# Design review: a minibinder against a polymerase beta nucleotidyltransferase domain protein

The target is a polymerase beta nucleotidyltransferase domain-containing protein from Pseudomonadota, and the chain used here may be a single domain of it.

Target sequence: MNNIQALIQKIVATITKTSSVQKIILFGSRARGDAEERSDLDIAIMAPEISDREWLEICDRIEKTDTLLTIDLVRYDTAGNKFQEKIKQEGIVIYERH

The site combines a helix face rich in acidic residues, the loop and short strand that follow it, and a separate loop from earlier in the chain. A 69-residue minibinder meets it mainly through a helix, a loop and its third strand.

Starting binder sequence: MVTVLVEETIDYELDGKRYRVTGRIPVTVPEELLLRAKIFLRREAKKIARDKVPLGVPYRNRTRVRILQ

The predicted pose of the binder on its target:
Amino acid sequence: MNNIQALIQKIVATITKTSSVQKIILFGSRARGDAEERSDLDIAIMAPEISDREWLEICDRIEKTDTLLTIDLVRYDTAGNKFQEKIKQEGIVIYERH
Amino acid sequence: MVTVLVEETIDYELDGKRYRVTGRIPVTVPEELLLRAKIFLRREAKKIARDKVPLGVPYRNRTRVRILQ
């Protein structure tokens, strides 16, 4: 499947099976609009209450997605301040709980 | 210690012909690192296999993971 929007919707559905996820943010080249066919999918997850076990479960589920694209998951709440700011500046919120 | 074998298989079509390529990684890790290893190796096997696939072609992929002790 090569439709990027369908892939993103699938990724969101996969991540949100974990109830502690509050927000999912697309960032990087695909958020900026300068992505190429095989550019990574850079995804930040805001889940301040997520456990390490739950985080690994999300990572495991995402790596089972039928795609050749690299899906780079960032745990927003433990990222450095500069990286959080990059995500805020260029990111597109693709899921928010409520 | 356990051995994790990950194999990514990609079928693609180019100019009306069908092709199959694989990326295969066996790695031996301590048992406590098994889940992290599986996640990492799925990603790496995909990279190995996809590097053999031309851009812009329709494809389908399948990942196999085996745990050998």

The binder's helix lies along the target from Leu56 to Lys64 and reaches Asp72. The binder's loop meets target Glu37 and Arg38, while several binder side chains gather around target Leu68. All structures and binding outcomes here are computed, and none has been checked by experiment.

## Step 1: Arg42→Met

Binder Arg42, in the helix, rests against target Glu63 and Lys64, with its positive charge close to that of the lysine. Replacing it with methionine is predicted to strengthen binding, and the change is carried forward.

Met42 keeps both neighbors and also touches target Asp60. Nearby, binder Ile39 reaches target Leu56, and binder Lys38 forms a salt bridge with target Asp60, though it too sits near Lys64. A long, neutral side chain probably preserves the packing while easing repulsion at position 42.

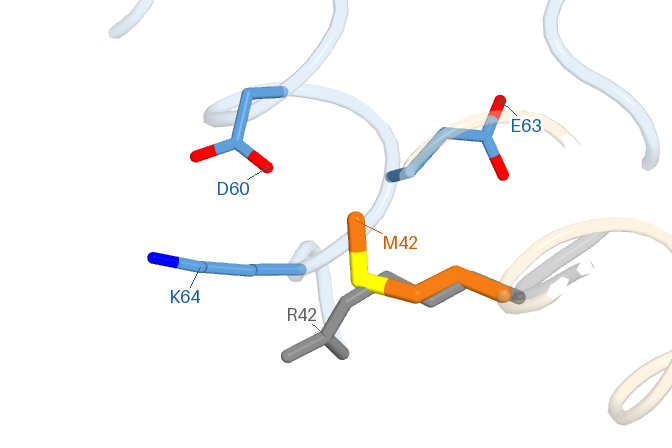
Arg42→Met beside target Asp60, Glu63 and Lys64, with the old side chain in gray, the new one in orange and target residues in blue. These views use one predicted model apiece and draw its polar contacts as dashes; a bond that most other predictions lack is treated as absent in the text.

## Step 2: Asn61→Val

In the third strand, binder Asn61 touches target Asp66 and Leu68 and hydrogen-bonds to the backbone of Thr67. With valine here, predicted affinity is much higher, and this becomes the best design so far.

Val61 sits against target Thr67 and Leu68 and bonds to Asp66 through its own backbone. Binder Val53 now reaches Leu68 too. Valine suits strands and is nonpolar, so it may both steady the backbone and help bury the target's leucine.

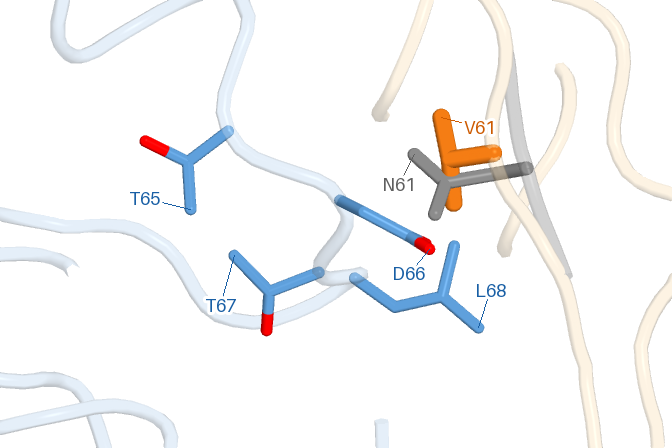
Asn61→Val with target Thr65, Asp66, Thr67 and Leu68.

## Step 3: Arg60→His

Histidine replaces the neighboring binder residue, Arg60, which forms a salt bridge with target Asp66. Predicted binding is about the same, so arginine stays.

His60 hydrogen-bonds to Asp66, while binder Lys46 loses its bond to the backbone of target Thr65. One polar contact with the aspartate seems able to stand in for another.

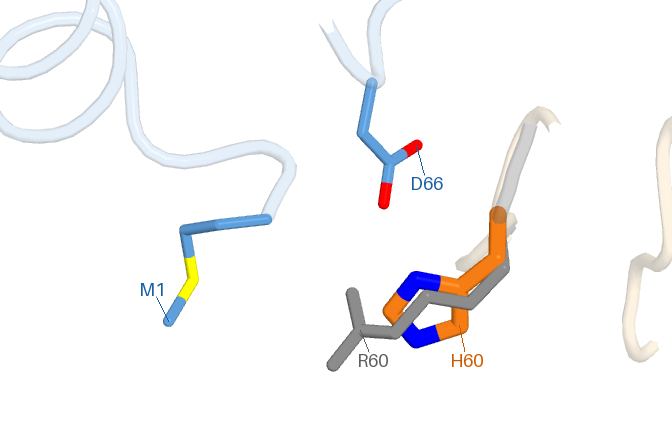
Arg60→His with target Met1 and Asp66.

## Step 4: Thr63→Met

Binder Thr63, further along the third strand, only grazes target Glu63 and Lys64. Methionine in its place is disfavored by the calculation and is dropped.

Met63 does settle against Lys64, but binder Lys46 loses its hydrogen bond to the backbone of target Glu63. The added packing may not repay that loss, or the removal of a residue well suited to strands.

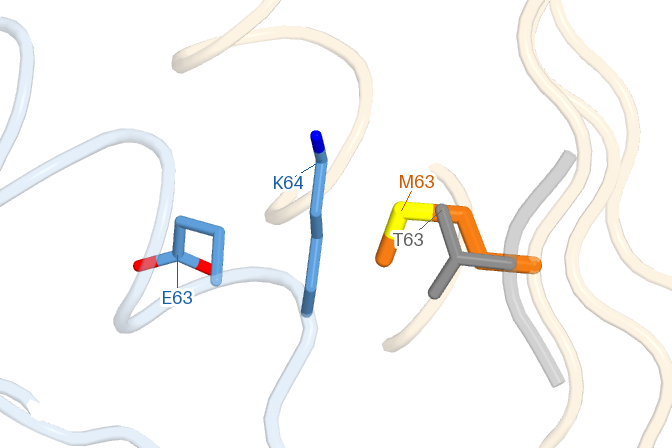
Binder Thr63→Met with target Glu63 and Lys64.

## Step 5: Lys38→Glu

This replacement reverses the charge of binder Lys38, a helix residue that pairs with target Asp60 but lies near target Lys64. The variant is predicted to bind far worse, and lysine is retained.

No reliable bound arrangement emerges, so there are no new contacts to read. Glutamate would face Asp60 with a like charge, which probably outweighs any attraction to Lys64.

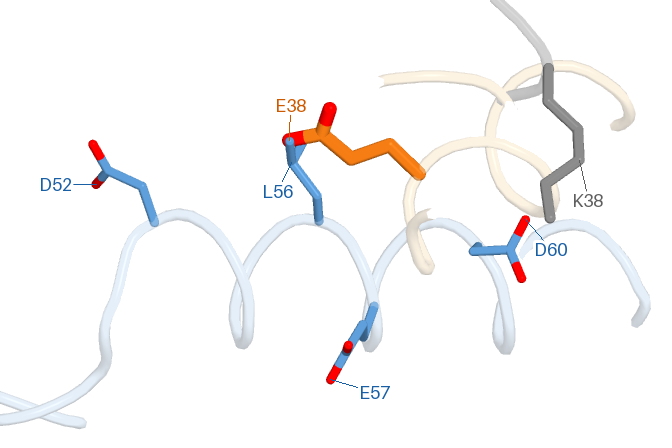
Lys38→Glu laid onto the earlier design's pose, with target Asp52, Leu56, Glu57 and Asp60.

## Step 6: Leu55→Phe

Leu55, in the binder's loop, leans on target Glu37 and Arg38. Changing it to phenylalanine is predicted to diminish binding sharply, so leucine remains.

Phe55 touches Arg38 but no longer Glu37. The rigid ring may fit less well in this particular design, although so modest a contact change does not readily explain so large a drop.

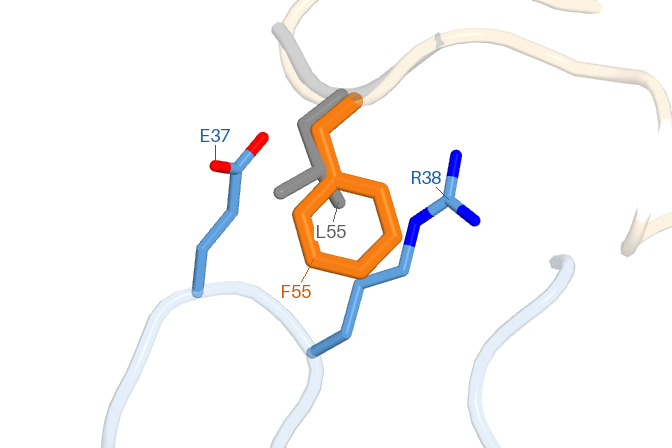
Leu55→Phe with target Glu37 and Arg38.

## Step 7: Arg43→His

From the binder's helix, Arg43 forms salt bridges with target Glu63 and Asp72 and hydrogen-bonds to the backbone of Ile71. With histidine here, predicted affinity is lower, and the replacement is set aside.

His43 touches target Glu63 and Thr70 and bonds to Glu63 through its backbone. The salt bridges and the Ile71 bond disappear, as does the contact of binder Val61 with target Thr67. Shorter and mostly uncharged, histidine probably cannot span the acidic pair.

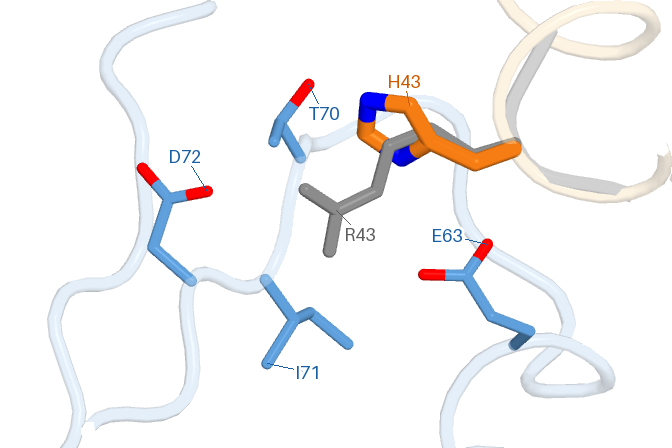
Arg43→His with target Glu63, Thr70, Ile71 and Asp72.

## Step 8: Val53→Ala

Binder Val53, in the loop, bonds to target Arg38 through its backbone and touches target Leu68. Trimming it to alanine is strongly disfavored by the calculation, and valine is kept.

The variant cannot be placed on the target with confidence. Alanine could make the same backbone bond, which suggests that valine's bulk matters, either for covering Leu68 or for shaping the binder's loop.

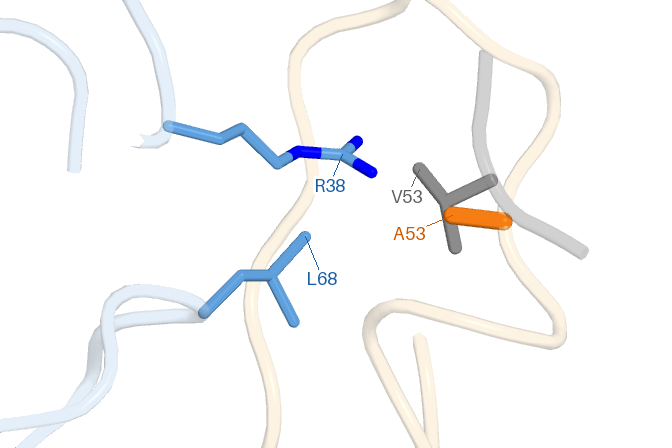
Val53→Ala overlaid on the earlier design's pose, with target Arg38 and Leu68.

## Step 9: Tyr59→Phe

Tyr59, in the binder's third strand, lies against target Thr67 and Leu68 and hydrogen-bonds to the backbones of target Met1 and Leu68. Phenylalanine removes only its hydroxyl. This is predicted to weaken binding greatly, so tyrosine stays.

The ring keeps its packing, but the hydrogen bonds vanish, and binder Val61 no longer rests on Thr67 or Leu68. The hydroxyl appears to hold the strand in position against the target's loop.

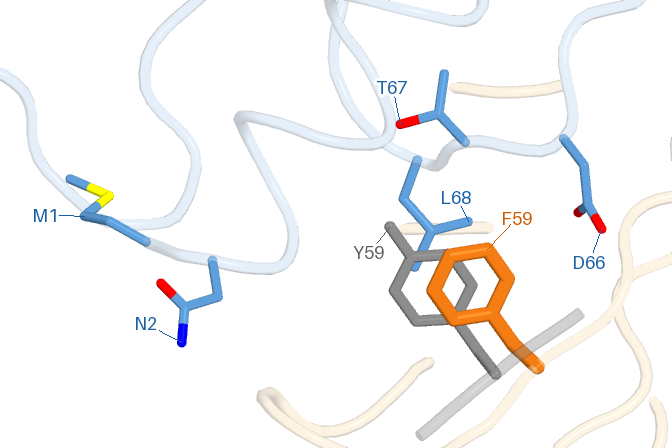
Tyr59→Phe with target Met1, Asn2, Asp66, Thr67 and Leu68.

## Step 10: Pro54→Trp

Tryptophan replaces binder Pro54, a loop residue whose backbone hydrogen-bonds to target Arg38. Predicted affinity is far lower than for the best design so far, which stands.

The calculation finds no dependable binding mode. Proline may fix the loop in a shape that presents its backbone to Arg38, or tryptophan may simply be too large.

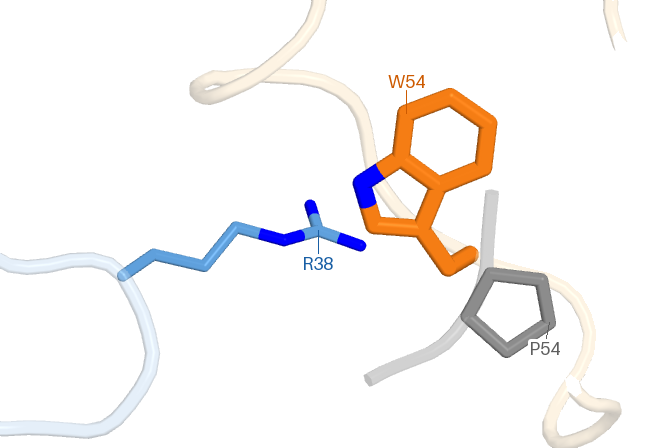
Pro54→Trp superimposed on the earlier design's pose, with target Arg38.

## Step 11: Ile39→Leu

Ile39, in the binder's helix, nestles against target Leu56, Cys59 and Asp60. The variant with its isomer, leucine, is predicted to bind much worse and is discarded.

Leu39 keeps Cys59 and Asp60 but loses Leu56. Binder Leu35, Arg36 and Arg43 also lose packing against target Asp60, Leu56 and Glu63, respectively. The branching of isoleucine probably helps seat one helix on the other.

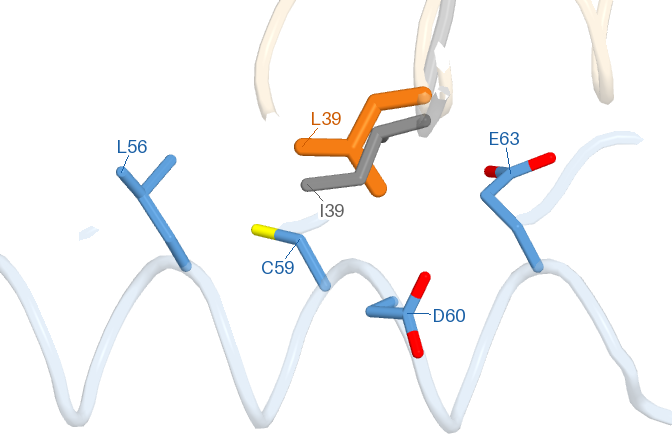
Ile39→Leu with target Leu56, Cys59, Asp60 and Glu63.

## Step 12: Pro26→Ser

Pro26 lies in the binder's second strand and has no lasting contact with the target. Serine here is predicted to boost binding, and it joins Met42 and Val61 in the best design so far.

Ser26 makes no consistent contact either, so the interface does not explain the gain. One possibility is that restoring a backbone amide hydrogen makes the binder's sheet more regular.

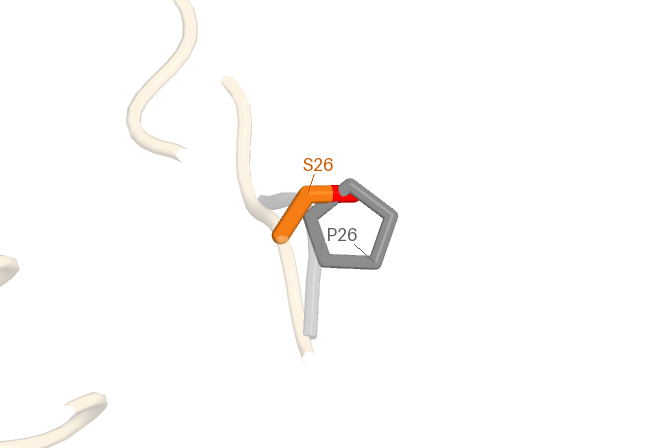
Pro26→Ser, with no target residue close enough to be drawn.

## Step 13: Arg60→His

With Ser26 in place, histidine again replaces binder Arg60, the salt-bridge partner of target Asp66. Predicted affinity is essentially unchanged, and arginine is retained.

His60 once more hydrogen-bonds to Asp66, supporting the inference that this position does not need a full positive charge.

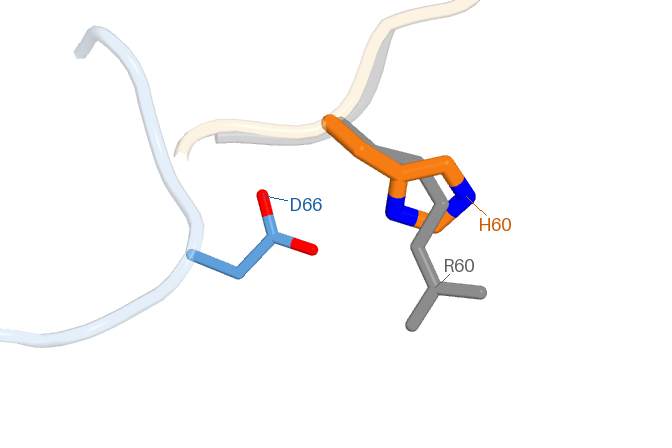
Arg60→His with target Asp66.

## Step 14: Lys46→Tyr

Lys46 extends from the binder's helix to hydrogen-bond with the backbones of target Glu63, Thr65 and Thr67, and it also touches Leu68. Tyrosine here is heavily disfavored by the calculation and is not adopted.

No trustworthy complex is obtained. Lysine's charged tip can serve several carbonyl oxygens where the target's helix ends, an arrangement that a bulky ring with a hydroxyl probably cannot reproduce.

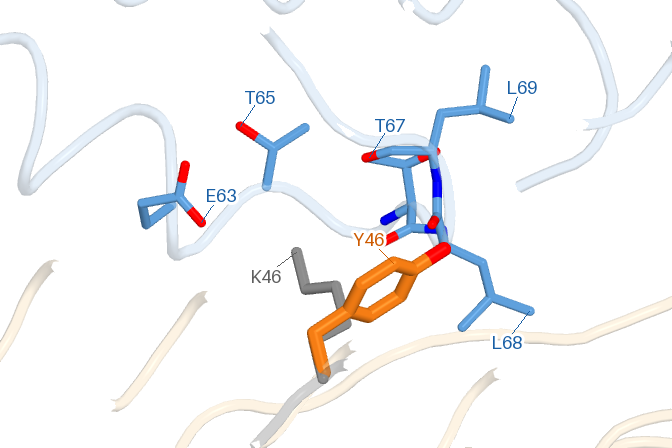
Lys46→Tyr laid onto the earlier design's pose, with target Glu63, Thr65, Thr67, Leu68 and Leu69.

## Step 15: Val61→Asn

Binder Val61 now touches target Asp66, Thr67 and Leu68, and its backbone bonds to Asp66. Returning it to asparagine is predicted to weaken binding markedly, so valine remains.

Asn61 still meets Asp66 and Leu68 but loses Thr67 and the backbone bond. Binder Met42 also parts from target Asp60 and Lys64, and binder Val53 from Leu68. Together with step 2, this suggests that valine supports the fit well beyond its own contacts.

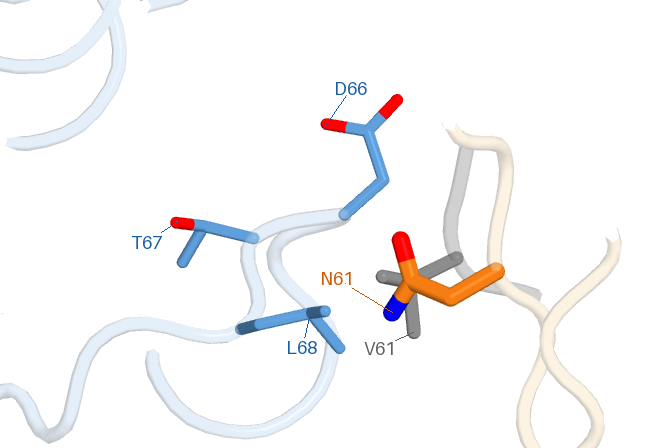
Val61→Asn with target Asp66, Thr67 and Leu68.

## Step 16: Leu55→Phe

Phenylalanine again replaces binder Leu55, which rests on target Glu37 and Arg38, this time in the design carrying Ser26. The variant is predicted to bind about equally well, and leucine stays.

Phe55 now keeps contact with both target residues, unlike in step 6. The ring may be tolerated when the Glu37 contact survives, but it is unclear whether Ser26 or variability in the calculation accounts for the difference.

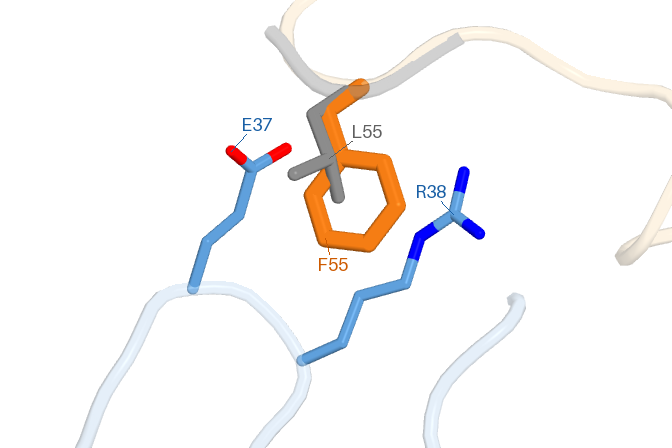
Leu55→Phe beside target Glu37 and Arg38.

## The design with Pro26→Ser, Arg42→Met and Asn61→Val

The best design overall carries these three replacements. It is predicted to bind far better than the starting design, and its interface is modelled with confidence.

Final binder sequence: MVTVLVEETIDYELDGKRYRVTGRISVTVPEELLLRAKIFLMREAKKIARDKVPLGVPYRVRTRVRILQ

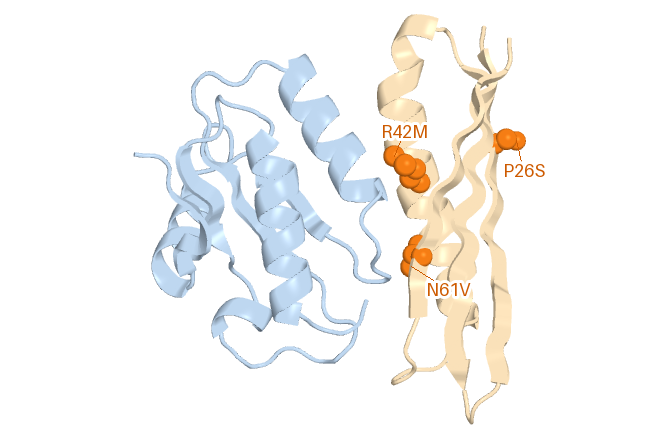
The whole final complex, with the target in pale blue, the binder in pale orange and the side chains that differ from the start as orange spheres.

Along the target's helix, the predictions favor isoleucine at binder position 39 and neutral methionine at 42, near target Lys64. They favor long, positive side chains where these have specific partners: Lys38 for target Asp60, Arg43 for target Glu63 and Asp72, and Lys46 for the backbone at the end of the target's helix.

Around target Leu68, they favor compact, branched valines at binder positions 53 and 61, and tyrosine with its hydroxyl at 59. Proline is preferred to tryptophan at 54, facing target Arg38, and serine to proline at 26, away from the interface. Position 60 accepts arginine or histidine, and leucine is the safer choice at 55.

The predictions argue against an acid at binder position 38, a shorter side chain at 43 or 53, tyrosine at 46, asparagine at 61 and methionine at 63. Even conservative replacements call for care, since Ile39→Leu and Tyr59→Phe each carry a large predicted cost.